# Editing a minibinder against a Microbulbifer peptidase MA-like domain-containing protein

Target sequence: MYVKRIVRSLFNIITWAWFLIHGTFSAHAFVFSQNVRDRVYVIEAPLVYKVLNPVAGDSLGFTLPFVGVAYINKQAVQDADTPLPGVISHEAKHIEQFWQLGIHHFGIEKWKLEGMAEYVRGDSTISLCASGVEGLHDRIKYRDYHIAVKYLIEVEGLSEDQIYNYSDYPLGVASDWINAEICKKA

Starting binder: MLEFIKFNLAYLILRNADDDEMESAKKLAKLLLSMESEEDVAEVYQMLYDGYSFEETYNYMKNR

Predicted complex (target, then binder):
């Protein structure tokens, strides 16, 4: 009883803070900006970022496509030593994806959505040509998504819409291509 | 408001699940979306904020 009352009181504070923060940014973006880049908010305080994203509080950024806003963890971007404009472009692409796809966005495989966002970014947190990268499991996954989408666009000539309808994750053939043709590995 | 919170939290759970977490994430997201109590949704949020896994959070909420 008393523990539930204390938790309920804390929940009301935390959830109202969460709602007010997201609501304020969403209202600002809706009323004042139709430019996708103006819907991407750089959060300087790591604790505020963790309140916004309790699931992945140390990630570089995330997008709420239904809300039409994105948030960047400035501290995490600095810690990863990667250019902030690239991370902004990646998250901005997720807003555009939802505007184009609507509810169908939720049925698209992660490698397609993230790979396209990395392709628009133009790079990844680690080099597309990197090899033997230990301790960077998530960075490797995003590099691989990027490579797969890059292959479909530059070799197979697919449009963005065709990529979202593509069936197989072409990592094997795309990796062979990137190593042989772009990275010139023997 | 409750539906807004549930939907966005469920999205974050599914978006951030690795392959080995995906079954637990789906179970947790489904349970979360079925909740009608703000207190239950808050407890899920608090557990995830505190670093509990999707499986730990699901099992706790399922069994209480």
């Amino acid at each position: 009883m008393y523990v539930k009352r204390i938790v309920r009181s804390l929940f009301n504070i935390i959830t109202w803070a969460w709602f007010l923060i997201h609501g304020t940014f969403s209202a600002h973006a809706f009323v004042f900006s139709q430019n996708v880049r103006d819907r991407v908010y750089v959060i300087e305080a790591p604790l505020v970022y963790k309140v916004l994203n309790p699931v992945a509080g140390d990630s570089l950024g995330f997008t709420l496509p239904f809300v039409g806003v994105a948030y960047i963890n400035k501290q995490a971007v600095q810690d990863a030593d990667t250019p902030l404009p690239g991370v902004i472009s990646h998250e901005a692409k997720h807003i555009e994806q939802f505007w184009q796809l609507g509810i169908h966005h939720f049925g698209i495989e992660k490698w397609k959505l993230e790979g396209m966002a990395e392709y628009v970014r133009g790079d990844s947190t680690i080099s597309l040509c990197a090899s033997g990268v230990e301790g960077l499991h998530d960075r490797i996954k995003y590099r691989d998504y990027h490579i797969a989408v890059k292959y479909l666009i530059e070799v197979e000539g697919l449009s963005e819409d065709q990529i979202y309808n593509y069936s197989d994750y072409p990592l094997g053939v795309a990796s062979d291509w990137i190593n042989a043709e772009i990275c010139k590995k023997a | 408001m409750l539906e807004f919170i549930k939907f966005n939290l469920a999205y974050l759970i599914l978006r951030n699940a690795d392959d080995d977490e995906m079954e637990s994430a789906k179970k947790l997201a489904k349970l979360l979306l079925s909740m009608e109590s703000e207190e239950d949704v808050a407890e899920v949020y608090q557990m995830l904020y505190d670093g509990y896994s999707f499986e730990e959070t699901y099992n706790y909420m399922k069994n209480r």

All structures and binding outcomes described here were computed, and none was measured.

## Design 1: Ala42Arg

The binder's Ala42, in helix 3, rested against target Phe11. Replacing it with arginine left the design level with the starting binder by the score, so that binder remained the current lead. Arginine kept the contact and added a hydrogen bond to target Asn12, which may have gained little over bonding to water.

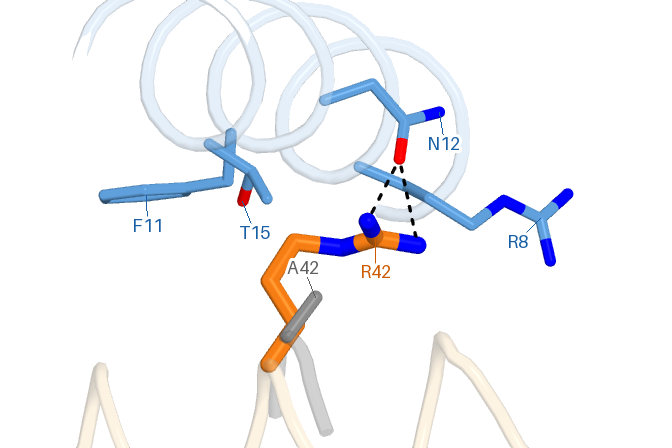
Ala42Arg near target Phe11 and Asn12, with the old side chain gray, the new one orange and target residues blue. Only one of the repeated predictions is pictured each time, with dashes for its possible hydrogen bonds; the text counts only contacts that most of the models share.

## Design 2: Asp18Tyr

Asp18, in a binder loop, formed a salt bridge with target Lys141 but lay near the like-charged Asp138. Tyrosine here tied with the current lead and was not kept. It packed against both residues and hydrogen-bonded to Asp138, so losing an attraction may have offset relieving a repulsion.

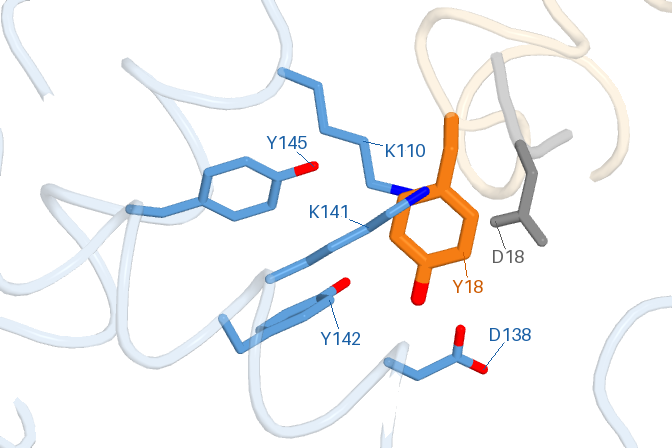
Asp18Tyr beside target Asp138 and Lys141.

## Design 3: Leu12Gln

In binder helix 1, Leu12 lay against target Asn53, Phe62 and Leu64. The glutamine design was inferior by the score. It exchanged those contacts for one with target Val55 and a hydrogen bond to the Leu52 backbone, probably poor compensation for leaving a hydrophobic patch.

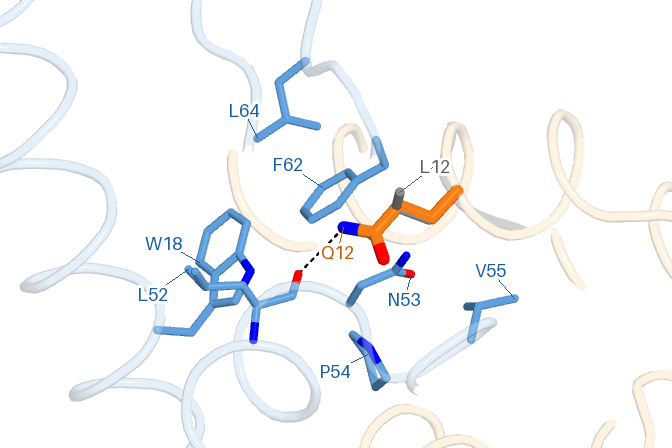
Leu12Gln among target Leu52, Asn53, Val55, Phe62 and Leu64.

## Design 4: Leu12Ile

The same leucine, with its contacts to target Asn53, Phe62 and Leu64, became isoleucine. This design also proved inferior to the current lead. Isoleucine reached target Val55, Phe62 and Leu64, suggesting that shape mattered as well as hydrophobicity. Its branch next to the backbone also suits helices less well.

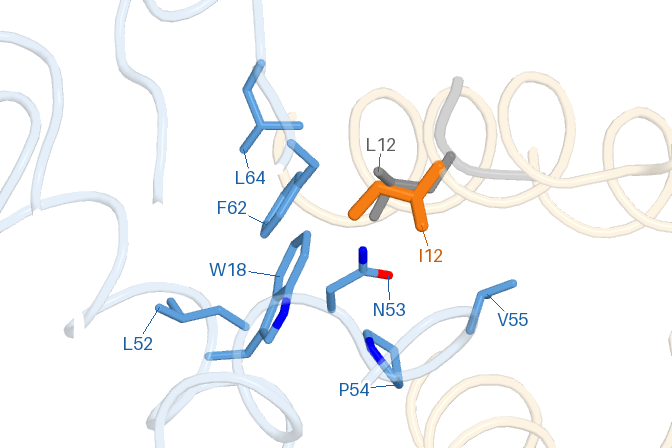
Leu12Ile with target Val55, Phe62 and Leu64.

## Design 5: Met1Tyr

The binder's first residue, methionine, touched target Trp16 and Phe19. By the score, tyrosine was inferior. It kept both contacts, added target Thr15 and hydrogen-bonded to Thr15 and Trp16. These richer contacts did not explain the setback.

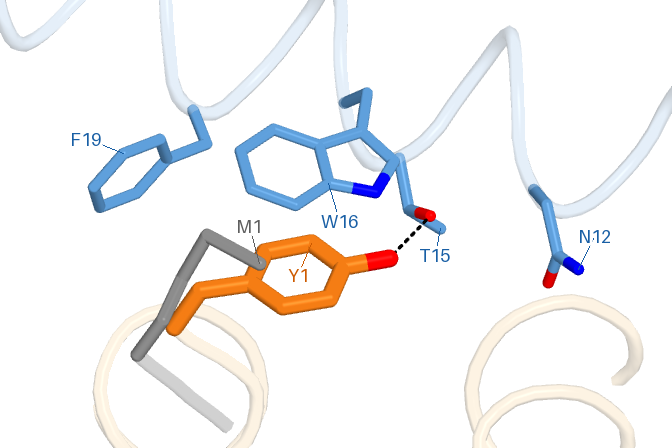
Met1Tyr against target Thr15, Trp16 and Phe19.

## Design 6: Leu9Gly and Gln46Asp

Binder Leu9, in helix 1, grazed target Pro54 and Val55, while Gln46, in helix 3, brushed Ile14. Changing them to glycine and aspartate gave a far inferior design. The complex could not be modelled reliably, leaving no contacts to interpret. Glycine can destabilize a helix, and aspartate brought charge near a hydrophobic surface, so either edit could have been responsible.

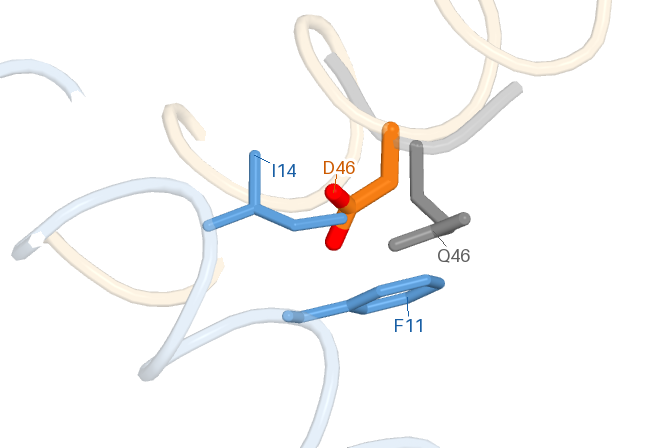
Gln46Asp near target Phe11 and Ile14.

## Design 7: Ala42Leu

Binder Ala42, the neighbor of target Phe11, next became leucine. The score was essentially unchanged, and alanine stayed. Like arginine, leucine retained the Phe11 contact, suggesting that this position had room for bulk but little use for it.

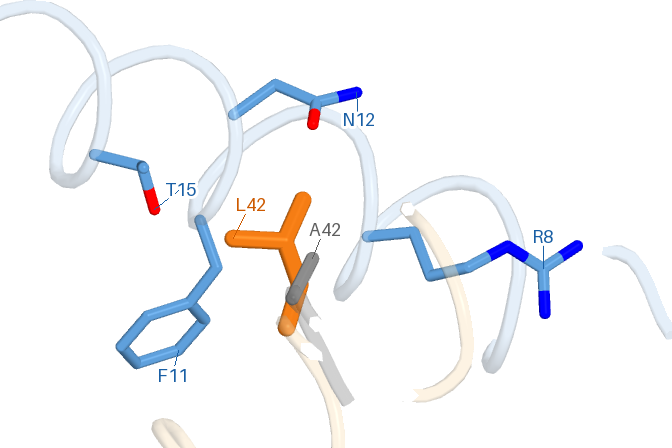
Ala42Leu beside target Phe11.

## Design 8: Tyr49Glu

Tyr49, in binder helix 3, packed against target Lys50, Val51 and Pro54, with a backbone hydrogen bond to Lys50. Glutamate in its place was far inferior by the score. The Val51 contact vanished, although the others survived and binder Glu43 gained a salt bridge to target Arg8. A charged side chain probably could not replace the ring's broad nonpolar surface.

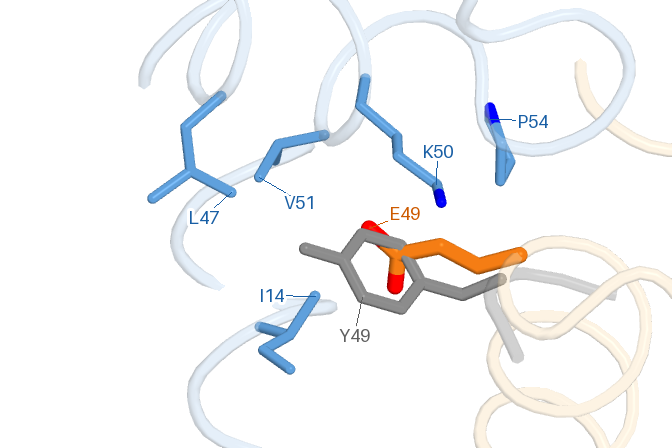
Tyr49Glu facing target Lys50, Val51 and Pro54.

## Design 9: Ile5Val and Tyr49Phe

Binder Ile5, in helix 1, touched target Thr15 and Trp18, and Tyr49 covered Lys50, Val51 and Pro54. With valine and phenylalanine in their places, the design was superior by the score and became the current lead, carrying both edits forward.

Phe49 preserved all of tyrosine's contacts, so the hydroxyl appeared dispensable. Val5 touched only target Trp18, which gained a contact with binder Leu12 and lost one with Phe4. Packing around that tryptophan may have improved, but neither edit could be credited alone.

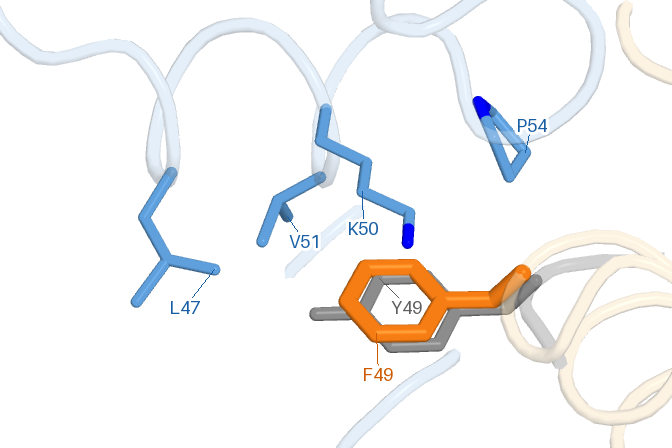
Tyr49Phe against target Lys50, Val51 and Pro54.

## Design 10: Leu12Met and Leu48Asn

Binder Leu12 now contacted target Trp18, Asn53, Val55, Phe62 and Leu64, while Leu48, in helix 3, only skimmed Pro54 and Val55. Substituting methionine and asparagine produced a design inferior to the current lead. Met12 kept every partner but Asn53, and Asn48 settled against Pro54 and Val55. Methionine may have fitted less well, or polar asparagine may have been ill suited to its nonpolar neighbors.

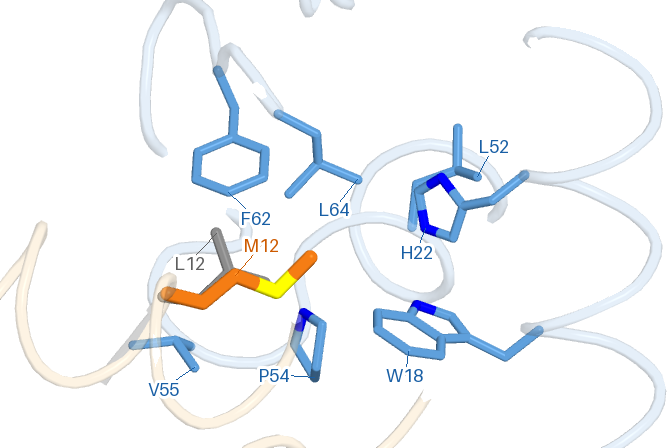
Leu12Met among target Trp18, Val55, Phe62 and Leu64.

## Design 11: Asn8Gln and Tyr45Ile

Binder Asn8, in helix 1, met target Trp18 and Leu64. Tyr45, in helix 3, packed against target Ile14, Trp18 and Pro54 and hydrogen-bonded to the Val51 backbone. The glutamine and isoleucine pair came out far inferior by the score.

Gln8 retained only Leu64, while Ile45 lost the hydrogen bond and made just glancing contacts. Contacts near the binder's N terminus also shifted. Both positions had let go of target Trp18, a plausible cause, though their separate effects were unknown.

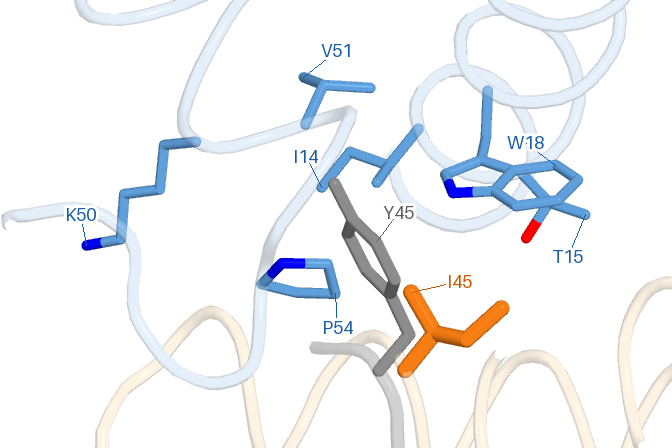
Tyr45Ile near target Ile14, Trp18, Val51 and Pro54.

## Design 12: Gln46Met

In the current lead, binder Gln46 leaned on target Phe11. Methionine was neither superior nor inferior by the score and was dropped. It touched both Phe11 and Ile14, while binder Leu12 lost target Asn53. The extra nonpolar contact apparently added little.

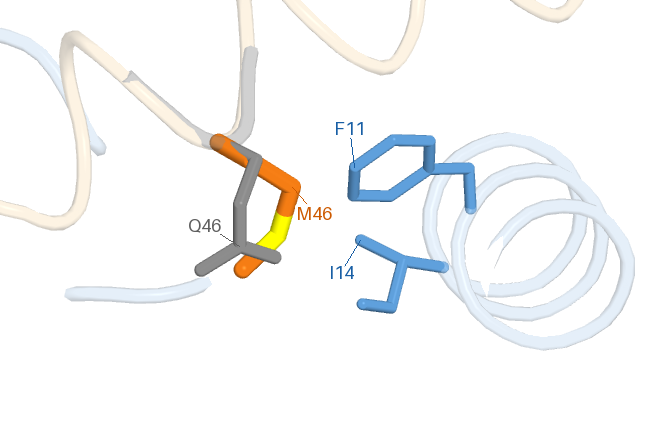
Gln46Met beside target Phe11 and Ile14.

## Design 13: Glu39Asp

Glu39, in binder helix 3, made only faint contact with target Arg8 and Asn12. Shortening it to aspartate made no real difference to the score, so glutamate stayed. Asp39 packed against Arg8 and hydrogen-bonded to Asn12, but polar contacts at this edge seemed to count for little.

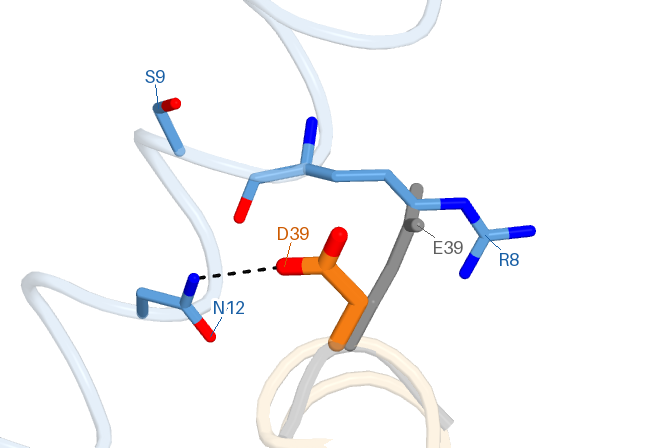
Glu39Asp near target Arg8 and Asn12.

## Design 14: Leu9His

Binder Leu9 lightly touched target Trp18, Pro54 and Val55. Histidine there was far inferior to the current lead. It packed against Trp18, while binder Leu12 lost that tryptophan and Phe4 shifted onto it from target Phe19. Since the glycine-containing design had also fared badly, leucine may have supported the binder's fold or its neighbors' placement.

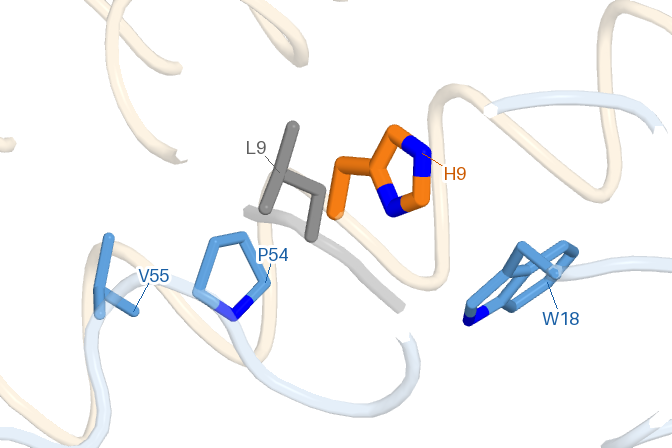
Leu9His with target Trp18, Pro54 and Val55.

## Design 15: Met1Pro

Binder Met1, still against target Trp16 and Phe19, became proline. Superior by the score, this design took over as the current lead. Proline kept both contacts, and binder Leu12 lost target Asn53, so no added contact explained the gain. A compact, rigid ring may have suited the start of helix 1 better than flexible methionine or bulky tyrosine.

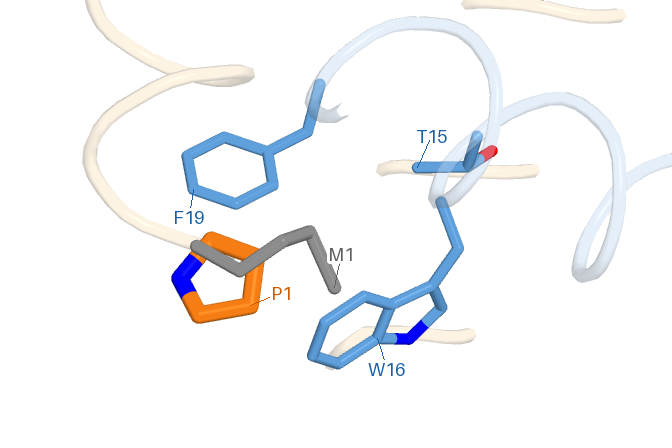
Met1Pro against target Trp16 and Phe19.

## Design 16: Gln46Glu

Binder Gln46, which touched target Phe11, became glutamate. The result was inferior by the score and was discarded. Glu46 held no lasting target contact. Together with the aspartate and methionine designs, this suggested that a neutral side chain suited this hydrophobic spot better than an acidic one.

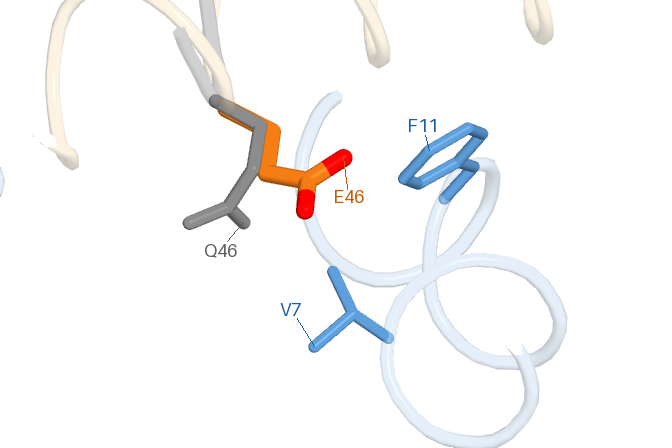
Gln46Glu near target Val7 and Phe11.

## The final binder

Design 15 was the best overall, combining Met1Pro, Ile5Val and Tyr49Phe. It was far superior to the starting binder by the score, and its interface was predicted with confidence.

Final sequence: PLEFVKFNLAYLILRNADDDEMESAKKLAKLLLSMESEEDVAEVYQMLFDGYSFEETYNYMKNR

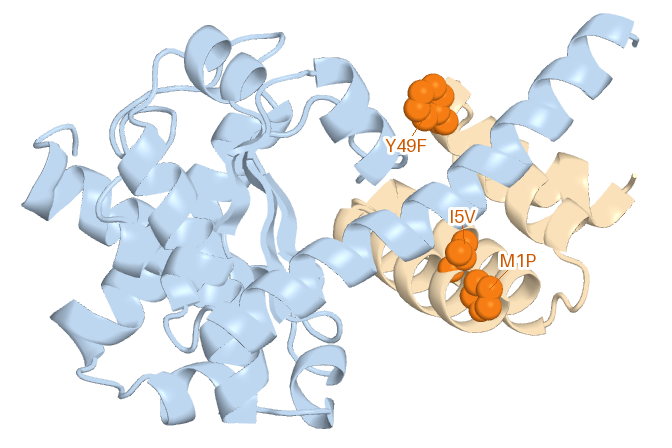
The final complex, with the target pale blue, the binder pale orange and side chains that differ from the start as orange spheres.

## What the target wants

The predictions favored nonpolar packing by binder helices 1 and 3, centered on target Trp18. Binder position 12 did best as leucine against target Trp18, Val55, Phe62 and Leu64, and position 1 as proline against Trp16 and Phe19. Position 49 favored an aromatic ring over target Lys50, Val51 and Pro54, with phenylalanine doing best alongside Val5. Leu9 was worth keeping despite its slight contacts, as was the pair Asn8 and Tyr45.

Binder Phe4, Phe7 and Tyr11 supplied further aromatic packing, and Arg15 formed a salt bridge with target Glu114, but these positions were never varied. Positions 18, 39 and 42 tolerated the edits tried without benefit.

The predictions argued against acidic residues at binder positions 46 and 49, tyrosine at 1, and replacing leucine at 9 or 12. New hydrogen bonds never brought an improvement, so a binder is expected to do better by preserving well-fitted hydrophobic contacts than by adding polar ones.